Biochemist: A methionine, perched in a loop between helices, marks the site on our target, a LuxR family transcriptional regulator from Chloroflexota.

The target sequence is: MHEGQLSPRERDVARLVAGGMTNAEIARLLGLSASTVKHYVGSAIRKAGVSNRVALAIRLRSEESGFLTHCD

The starting binder, a nanobody, is: EVQLVESGGGLVQPGGSLRLSCAASGFSISTYIMAWYRQAPGKGRELVAGIVSDGNTAYADSVKGRFTISRDNAKNTLYLQMNSLRPEDTAVYYCAAYALLTESYKSGNDYWGQGTLVTVSS

The predicted pose of the binder on its target:
């Protein structure tokens, strides 16, 4: 509900960023322009309260780890 | 229970071909982004190819025109046809699945296979 909440598309784009895809790869895969992907990445960075794309990826991997069931 | 199992890796000469398979269970691949990644020794994991539920595909520039991603929804299996193989294609290849929130209600998690080794001897 707050500024840290990602929209469904922002979250999808951010997860693909965390998976290591470039903006161009994401754009081709999702049928978007590179500039549209850049806008989603920028919005996700702001809403996540992080400083850049790498920090966004790290934040999402940390949240993902916190929600995963550990199997060791 | 979700499982992704890769197969089809092996030793091949430069210029040769291999076809990798990824059998999925516990979910339908038709509603996921499916992707192949690879990791060469001493390097990070990189995208090779991806395919979305509506059929759009993406390829890394280094493999474009040589590799083809495809899937068979009836067999719940993802494929990677690798042609004109080069020594730099040597890596462990991983199958991955991503649930899109805009295409499905939720998954919360991405899924990964164990990997299959492809060696292209020079």
């Amino acid at each position: 509900m707050h500024e840290g909440q990602l929209s469904p598309r922002e979250r999808d784009v951010a997860r693909l960023v965390a998976g290591g895809m470039t903006n161009a790869e994401i754009a081709r895969l999702l049928g978007l322009s590179a500039s549209t992907v850049k806008h989603y990445v920028g919005s996700a960075i702001r809403k996540a309260g992080v400083s850049n794309r790498v920090a966004l990826a790290i934040r999402l991997r940390s949240e993902e780890s916190g929600f995963l069931t550990h199997c060791d | 229970e979700v499982q992704l199992v890769e197969s089809g890796g092996g030793l091949v000469q430069p210029g040769g071909s291999l076809r990798l398979s990824c059998a999925a269970s516990g979910f339908s691949i038709s509603t996921y982004i499916m992707a192949w990644y690879r990791q060469a020794p001493g390097k990070g994991r990189e995208l090779v190819a991806g395919i979305v539920s509506d059929g759009n595909t993406a390829y890394a520039d280094s493999v474009k025109g040589r590799f083809t991603i495809s899937r068979d929804n009836a067999k719940n299996t993802l494929y990677l046809q690798m042609n004109s193989l080069r020594p730099e294609d040597t890596a462990v290849y991983y199958c991955a699945a991503y649930a899109l929130l805009t295409e499905s209600y939720k998954s919360g998690n991405d899924y990964w296979g164990q990997g299959t080794l492809v060696t292209v001897s020079s």

Structural biologist: All structures and binding effects here come from computed models, not measurements. Numbering runs sequentially along each chain, with no antibody scheme, and mutations are always in the binder.

Biochemist: What would you expect L100Y to do to binding?

Structural biologist: Probably weaken it. This swaps a CDR3 leucine for a larger aromatic side chain. Neither the start nor this candidate can be placed reliably on the target, so contacts offer no explanation.

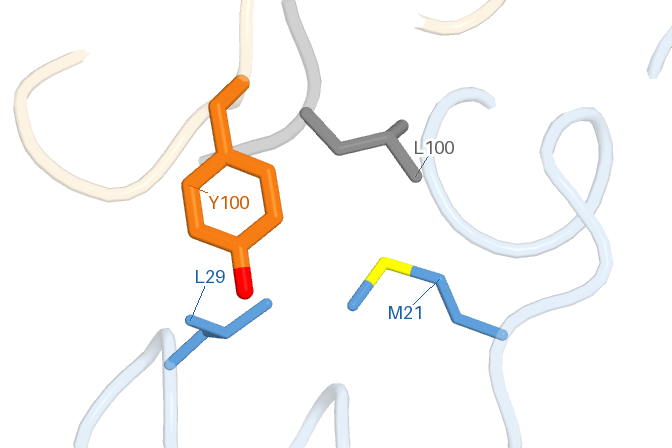
L100Y near target M21 and L29, with the old binder laid onto the new pose, the old side chain gray, the new one orange and target residues blue. Each close-up shows one of several predicted models, with close polar atoms joined by dashes; the text goes by what most predictions agree on, which may be fewer bonds.

Biochemist: Would you class Y98V/L100R/L101N/N109Y as affinity-enhancing, affinity-reducing or neutral?

Structural biologist: Affinity-reducing, by prediction. CDR3 trades two leucines for charged or polar residues, loses one aromatic ring and gains another. The binding mode remains uncertain, and no single mutation can be blamed.

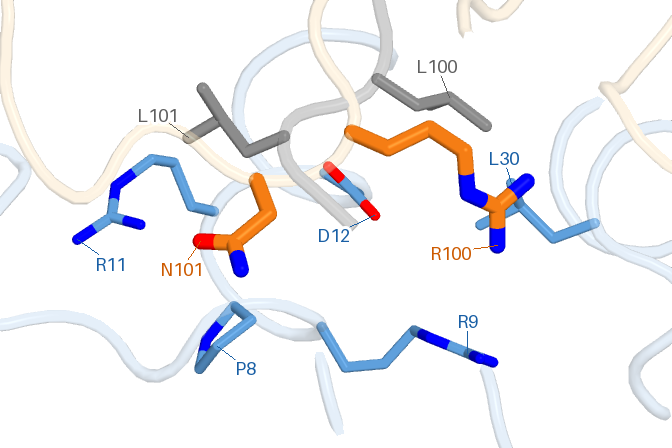
L101N and L100R with target P8, R9, R11, D12 and L30.

Biochemist: If I drop L100N, am I missing a better binder?

Structural biologist: No, predicted binding declines. Asparagine is close to leucine in size but polar. Without a dependable pose, I can't say what it faces.

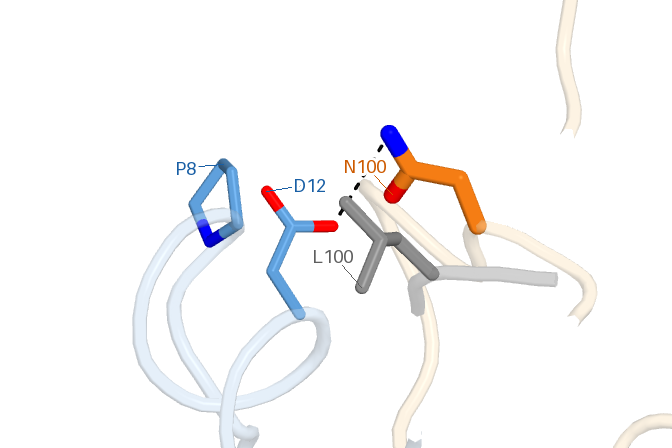
L100N near target P8 and D12, with the old binder laid onto the new pose.

Biochemist: How should Y59E/L100K/L101W/T102H affect binding strength?

Structural biologist: It is expected to weaken it. CDR2 gains an acid, while CDR3 gains a positive charge and two ring-bearing side chains. Again there is no trustworthy placement to interpret, and the start remains the running best.

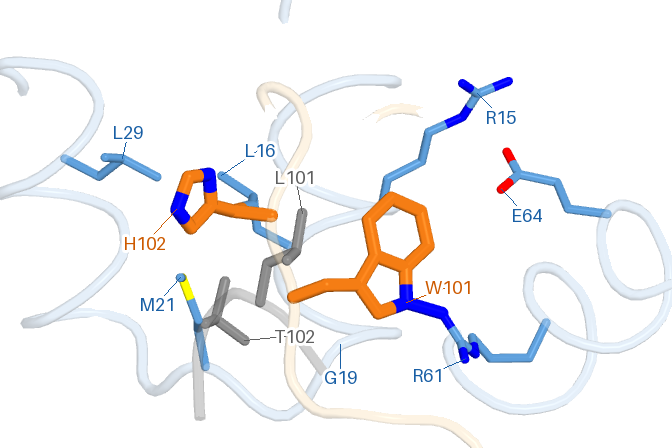
L101W and T102H, with the old binder laid onto the new pose, amid target residues including R15, L16, M21 and E64.

Biochemist: How would you classify L100H?

Structural biologist: As affinity-reducing in the models. Histidine joins tyrosine and asparagine in ranking below leucine here. That may reflect a preference for an aliphatic side chain, though no reliable contacts support the inference.

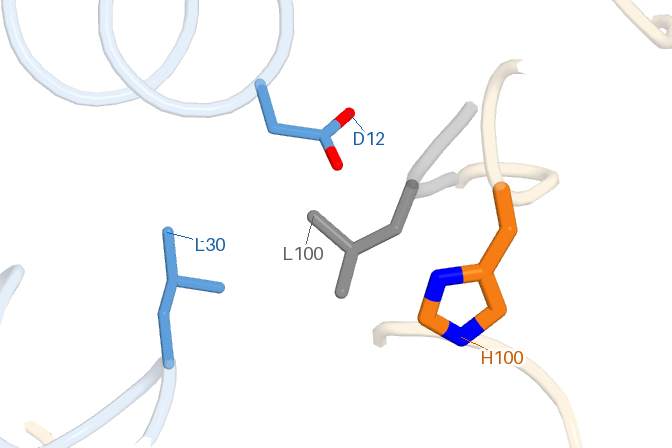
L100H with target D12 and L30.

Biochemist: Would leaving out A99R cost me a better binder?

Structural biologist: Yes, keep it; it is predicted to bind better and becomes the running best. A credible pose now appears, with a backbone hydrogen bond between binder R99 in CDR3 and target R15. That bond doesn't explain why arginine helps; perhaps the side chain favors a loop shape that fits the target.

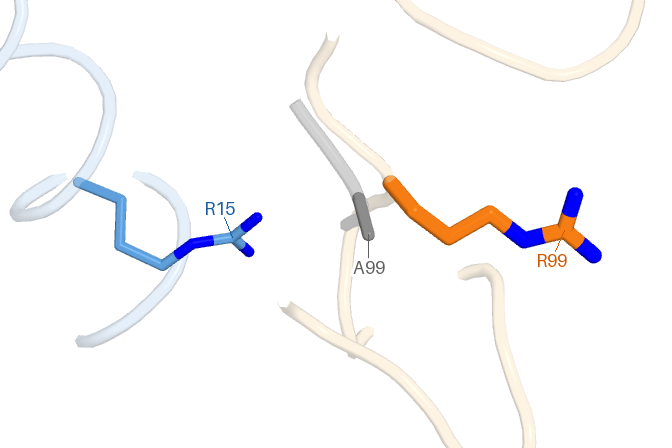
A99R with target R15.

Biochemist: With that carried forward, what do you expect from V52S/Y98W/L101G/S104G?

Structural biologist: Probably much weaker binding. In the running best, binder V52 rests on target L29, binder Y98 on target L16, and binder L101 on target P8, R11 and D12. Binder S104 has no stable partner. The candidate alters three packing residues together and loses its defined pose, so the cause is unresolved.

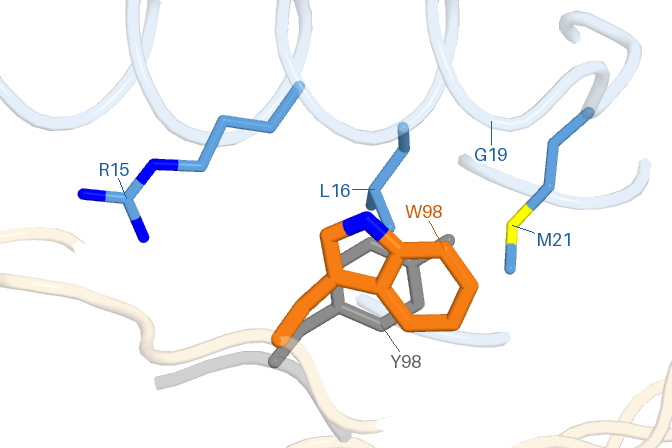
Y98W with target R15, L16, G19 and M21.

Biochemist: Is G50N/A58L/L101V/G108N enhancing, reducing or neutral?

Structural biologist: Strongly affinity-reducing, as computed. In CDR2, G50 grazes target L29 and A58 lies against target R28 and L29. In CDR3, G108 has a backbone hydrogen bond to target R15. Enlarging these small residues could crowd the interface, while valine shortens binder L101. No convincing pose survives to separate those effects.

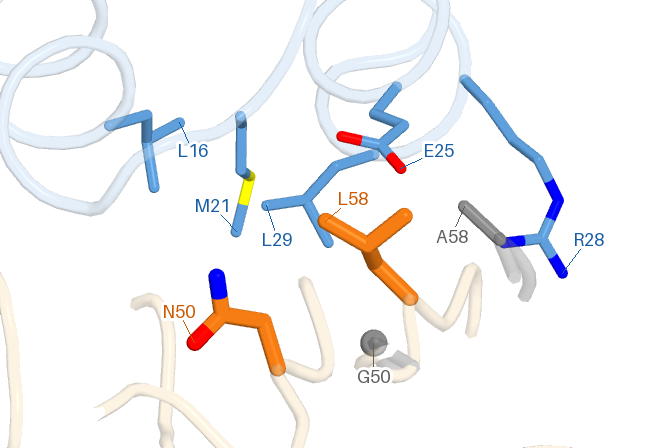
A58L and G50N with target L16, M21, E25, R28 and L29.

Biochemist: Suppose I drop V52S/L101G. Do I miss a better binder?

Structural biologist: Yes, predicted binding improves, making this the running best. Binder S52 only brushes target L29, and binder G101 gives up leucine's packing but retains the backbone hydrogen bond to target D12. The pose shifts: binder I33 meets target L29, binder Y105 meets target E3, and binder Y37 hydrogen-bonds to the backbone of target G19, although some other framework contacts go. That rearrangement may explain the gain. It also implicates Y98W or S104G in the earlier candidate containing this pair.

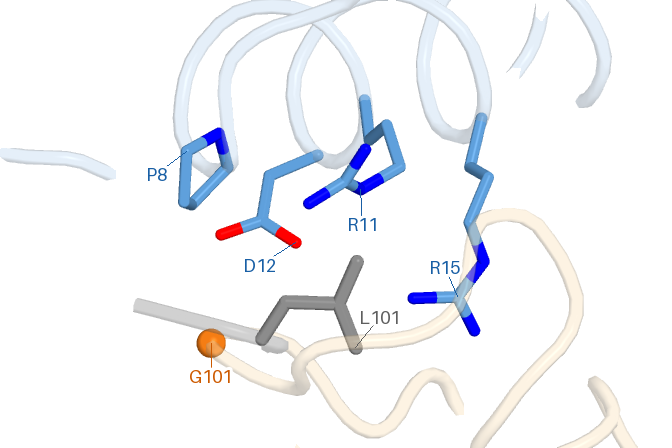
L101G with target P8, R11, D12 and R15.

Biochemist: What would T57W/A58R/R99E/Y111F do to binding?

Structural biologist: Probably weaken it greatly. Beforehand, binder T57 and R99 make backbone hydrogen bonds to target R28 and R15 respectively, binder A58 nestles against target E25 and L29, and binder Y111 has no lasting contact. Afterward, the placement is unreliable. Added bulk in CDR2 and charge reversal at 99 are both plausible causes.

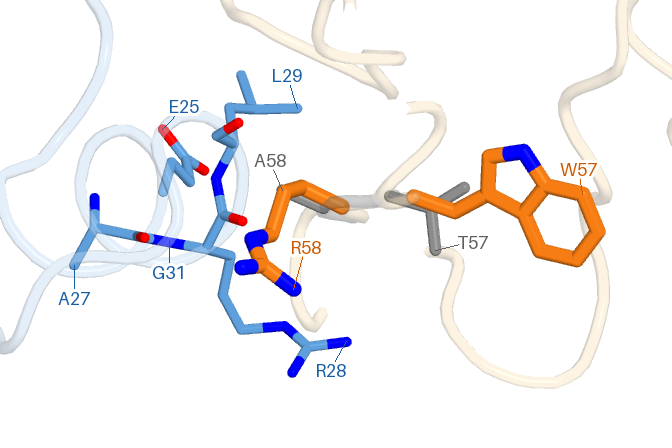
A58R and T57W, laid onto the earlier design's pose, near target E25, R28 and L29.

Biochemist: Which class does I51A/Y59R/L100R/K106H fall into?

Structural biologist: Affinity-reducing, by a wide predicted margin. Binder L100 packs against target D12 and L16, whereas its arginine replacement finds no steady partner. The other three original residues touch the target only lightly. The nanobody adopts a different pose, where its R59 forms a salt bridge with target E64, apparently too little to compensate.

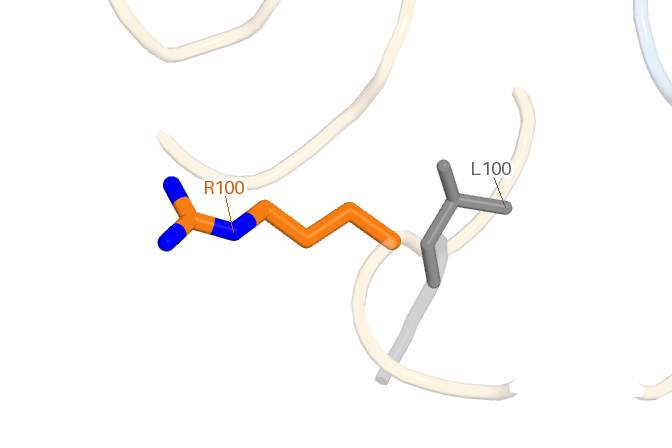
L100R, with the old binder laid onto the new pose and no target residue close enough to draw.

Biochemist: Would cutting S28T/G101L from the panel lose a better binder?

Structural biologist: No, it is predicted to bind about the same, so the running best stands. Position 28 in CDR1 has no consistent contact either way. Binder L101 regains packing on target P8, R11 and D12, and the shifted pose lets framework R45 hydrogen-bond to the backbone of target A18 and G19, while binder Y105 leaves target E3. The added contacts bring no clear advantage.

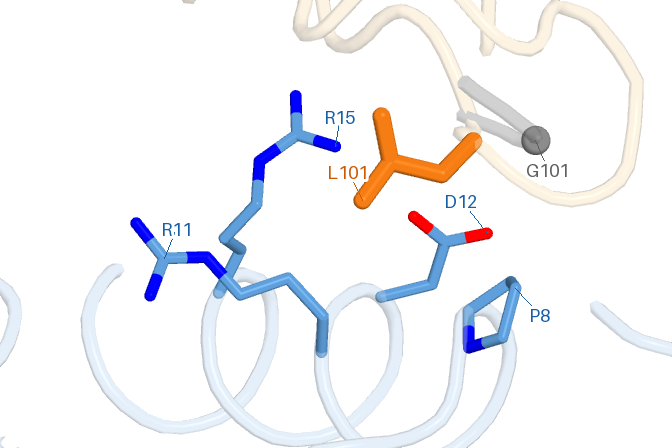
G101L with target P8, R11, D12 and R15.

Biochemist: What effect, if any, do you expect from G50W/Y111V?

Structural biologist: Probably a large loss of binding. Binder G50 skims target L29, while binder Y111 makes no regular contact. The candidate has no dependable pose. I suspect tryptophan cannot fit where glycine sits, though losing the tyrosine could also disturb CDR3.

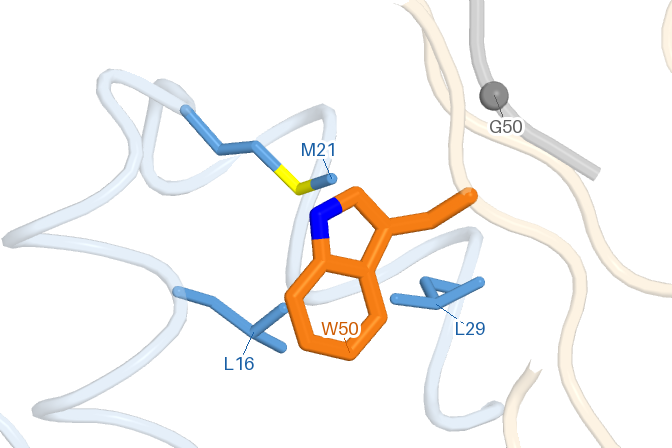
G50W with target L16, M21 and L29.

Biochemist: How do you classify A58Q/D110Q?

Structural biologist: As sharply affinity-reducing in the prediction. Binder Q58 adds packing and a hydrogen bond to target R28, but binder T57 loses its backbone bond to that residue. In CDR3, D110Q removes a salt bridge with target R15, along with a nearby like charge facing target E64. The lost bridge may outweigh that relief, but neither mutation is tested alone.

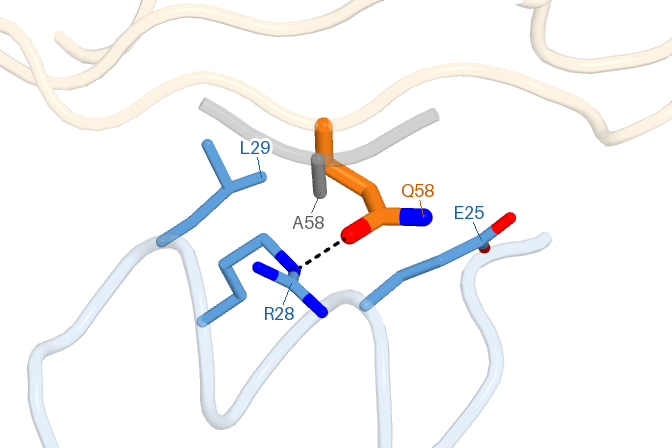
A58Q with target E25, R28 and L29.

Biochemist: If I set aside I33V/I51L/G101L/S104G, am I overlooking a better binder?

Structural biologist: Yes, keep it; modelled binding improves, and it becomes the running best. Binder V33 in CDR1 eases off target L29, which binder position 51 still just grazes. Binder L101 again covers target P8, R11 and D12, while S104G removes a faint touch on target R11.

As the pose shifts, binder Y37 exchanges its hydrogen bond for packing on target G20 and M21, binder R45 bonds to the backbone of target A18, and binder Y105 leaves target E3. Since G101L also appears in a neutral candidate, its companions may matter, perhaps by letting the loops settle differently.

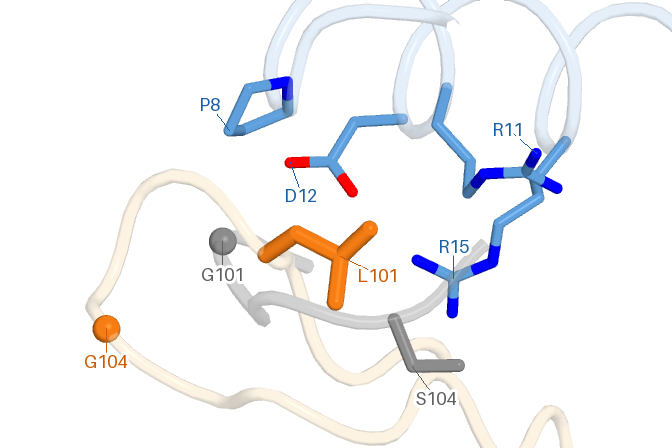
G101L and S104G with target P8, R11, D12 and R15.

Biochemist: How would N56W/G108D change binding?

Structural biologist: It would probably weaken it severely. Binder N56 in CDR2 both packs against target L29 and hydrogen-bonds to its backbone, and binder G108 lightly touches target R15. Tryptophan may not reproduce that compact geometry, and aspartate may restrict a flexible turn. With the new pose uncertain, both remain inferences.

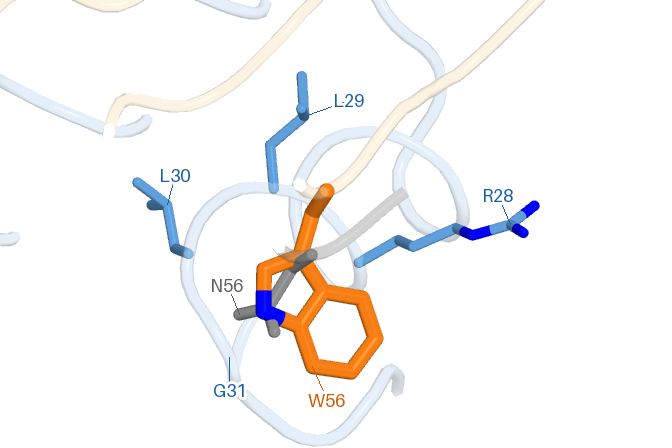
N56W with target R28, L29, L30 and G31.

Biochemist: Enhancing, reducing or neutral for V33Y/A58Y?

Structural biologist: Strongly affinity-reducing, the models suggest. Binder V33 and A58 both border target L29, with the alanine also against target E25. Two tyrosines could overfill that space, which would fit the loss of a credible pose.

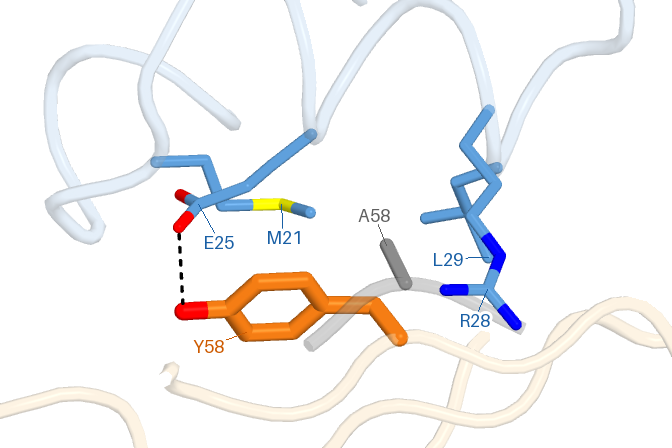
A58Y with target M21, E25, R28 and L29.

Biochemist: Would dropping S52V/N56E/Y98R/L101W mean missing a better binder?

Structural biologist: No, drop it; predicted binding falls steeply. Binder S52 only brushes target L29, but N56E removes an amide that bonds to that residue's backbone. Y98R puts charge where a ring meets hydrophobic target L16, and L101W adds bulk by target P8, R11 and D12. No reliable pose remains to show which matters most.

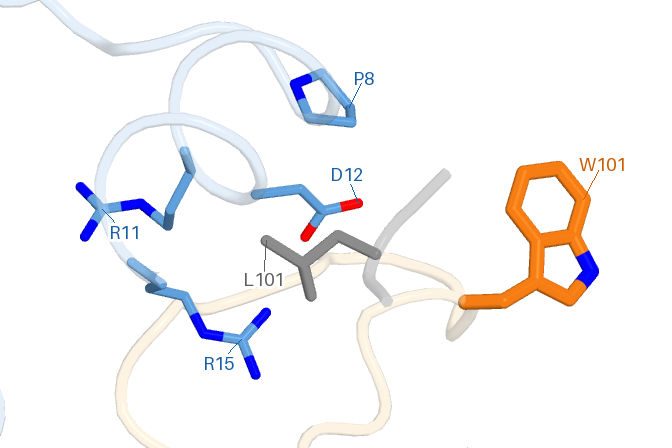
L101W, laid onto the earlier design's pose, with target P8, R11, D12 and R15.

Biochemist: Which design comes out best overall?

Structural biologist: The one carrying I33V/I51L/V52S/A99R/S104G, with its original L101 restored. It is predicted to bind far better than the start, with moderate confidence in the interface.

Its sequence is: EVQLVESGGGLVQPGGSLRLSCAASGFSISTYVMAWYRQAPGKGRELVAGLSSDGNTAYADSVKGRFTISRDNAKNTLYLQMNSLRPEDTAVYYCAAYRLLTEGYKSGNDYWGQGTLVTVSS

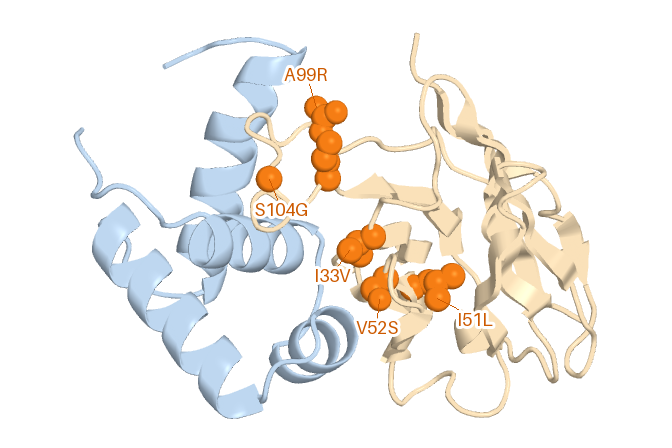
The whole final complex, with the target pale blue, the binder pale orange and side chains that differ from the start as orange spheres.

Biochemist: So what does this target want from a binder?

Structural biologist: The predictions favor three areas of contact. In CDR3, they favor arginine at 99, the only individually isolated gain, and an acid at 110, both engaging target R15. Binder Y98 offers a ring to target L16, while binder L100 and L101 pack around target D12 and binder T102 hydrogen-bonds to it. Glycine can also serve at 101, keeping the backbone bond.

In CDR2, they favor compact residues: N56, T57 and A58 fit against target E25, R28 and L29. In the framework, Y37, R45, L47 and W112 supply packing and hydrogen bonds around target A18 through M21, although no candidate tests alternatives there.

The predictions disfavor polar replacements for binder L100 and, on the evidence of combined mutations, bulky residues at binder positions 33, 50 and 56 to 58, replacing Y98 or G108, reversing the charge at 99 and neutralizing D110.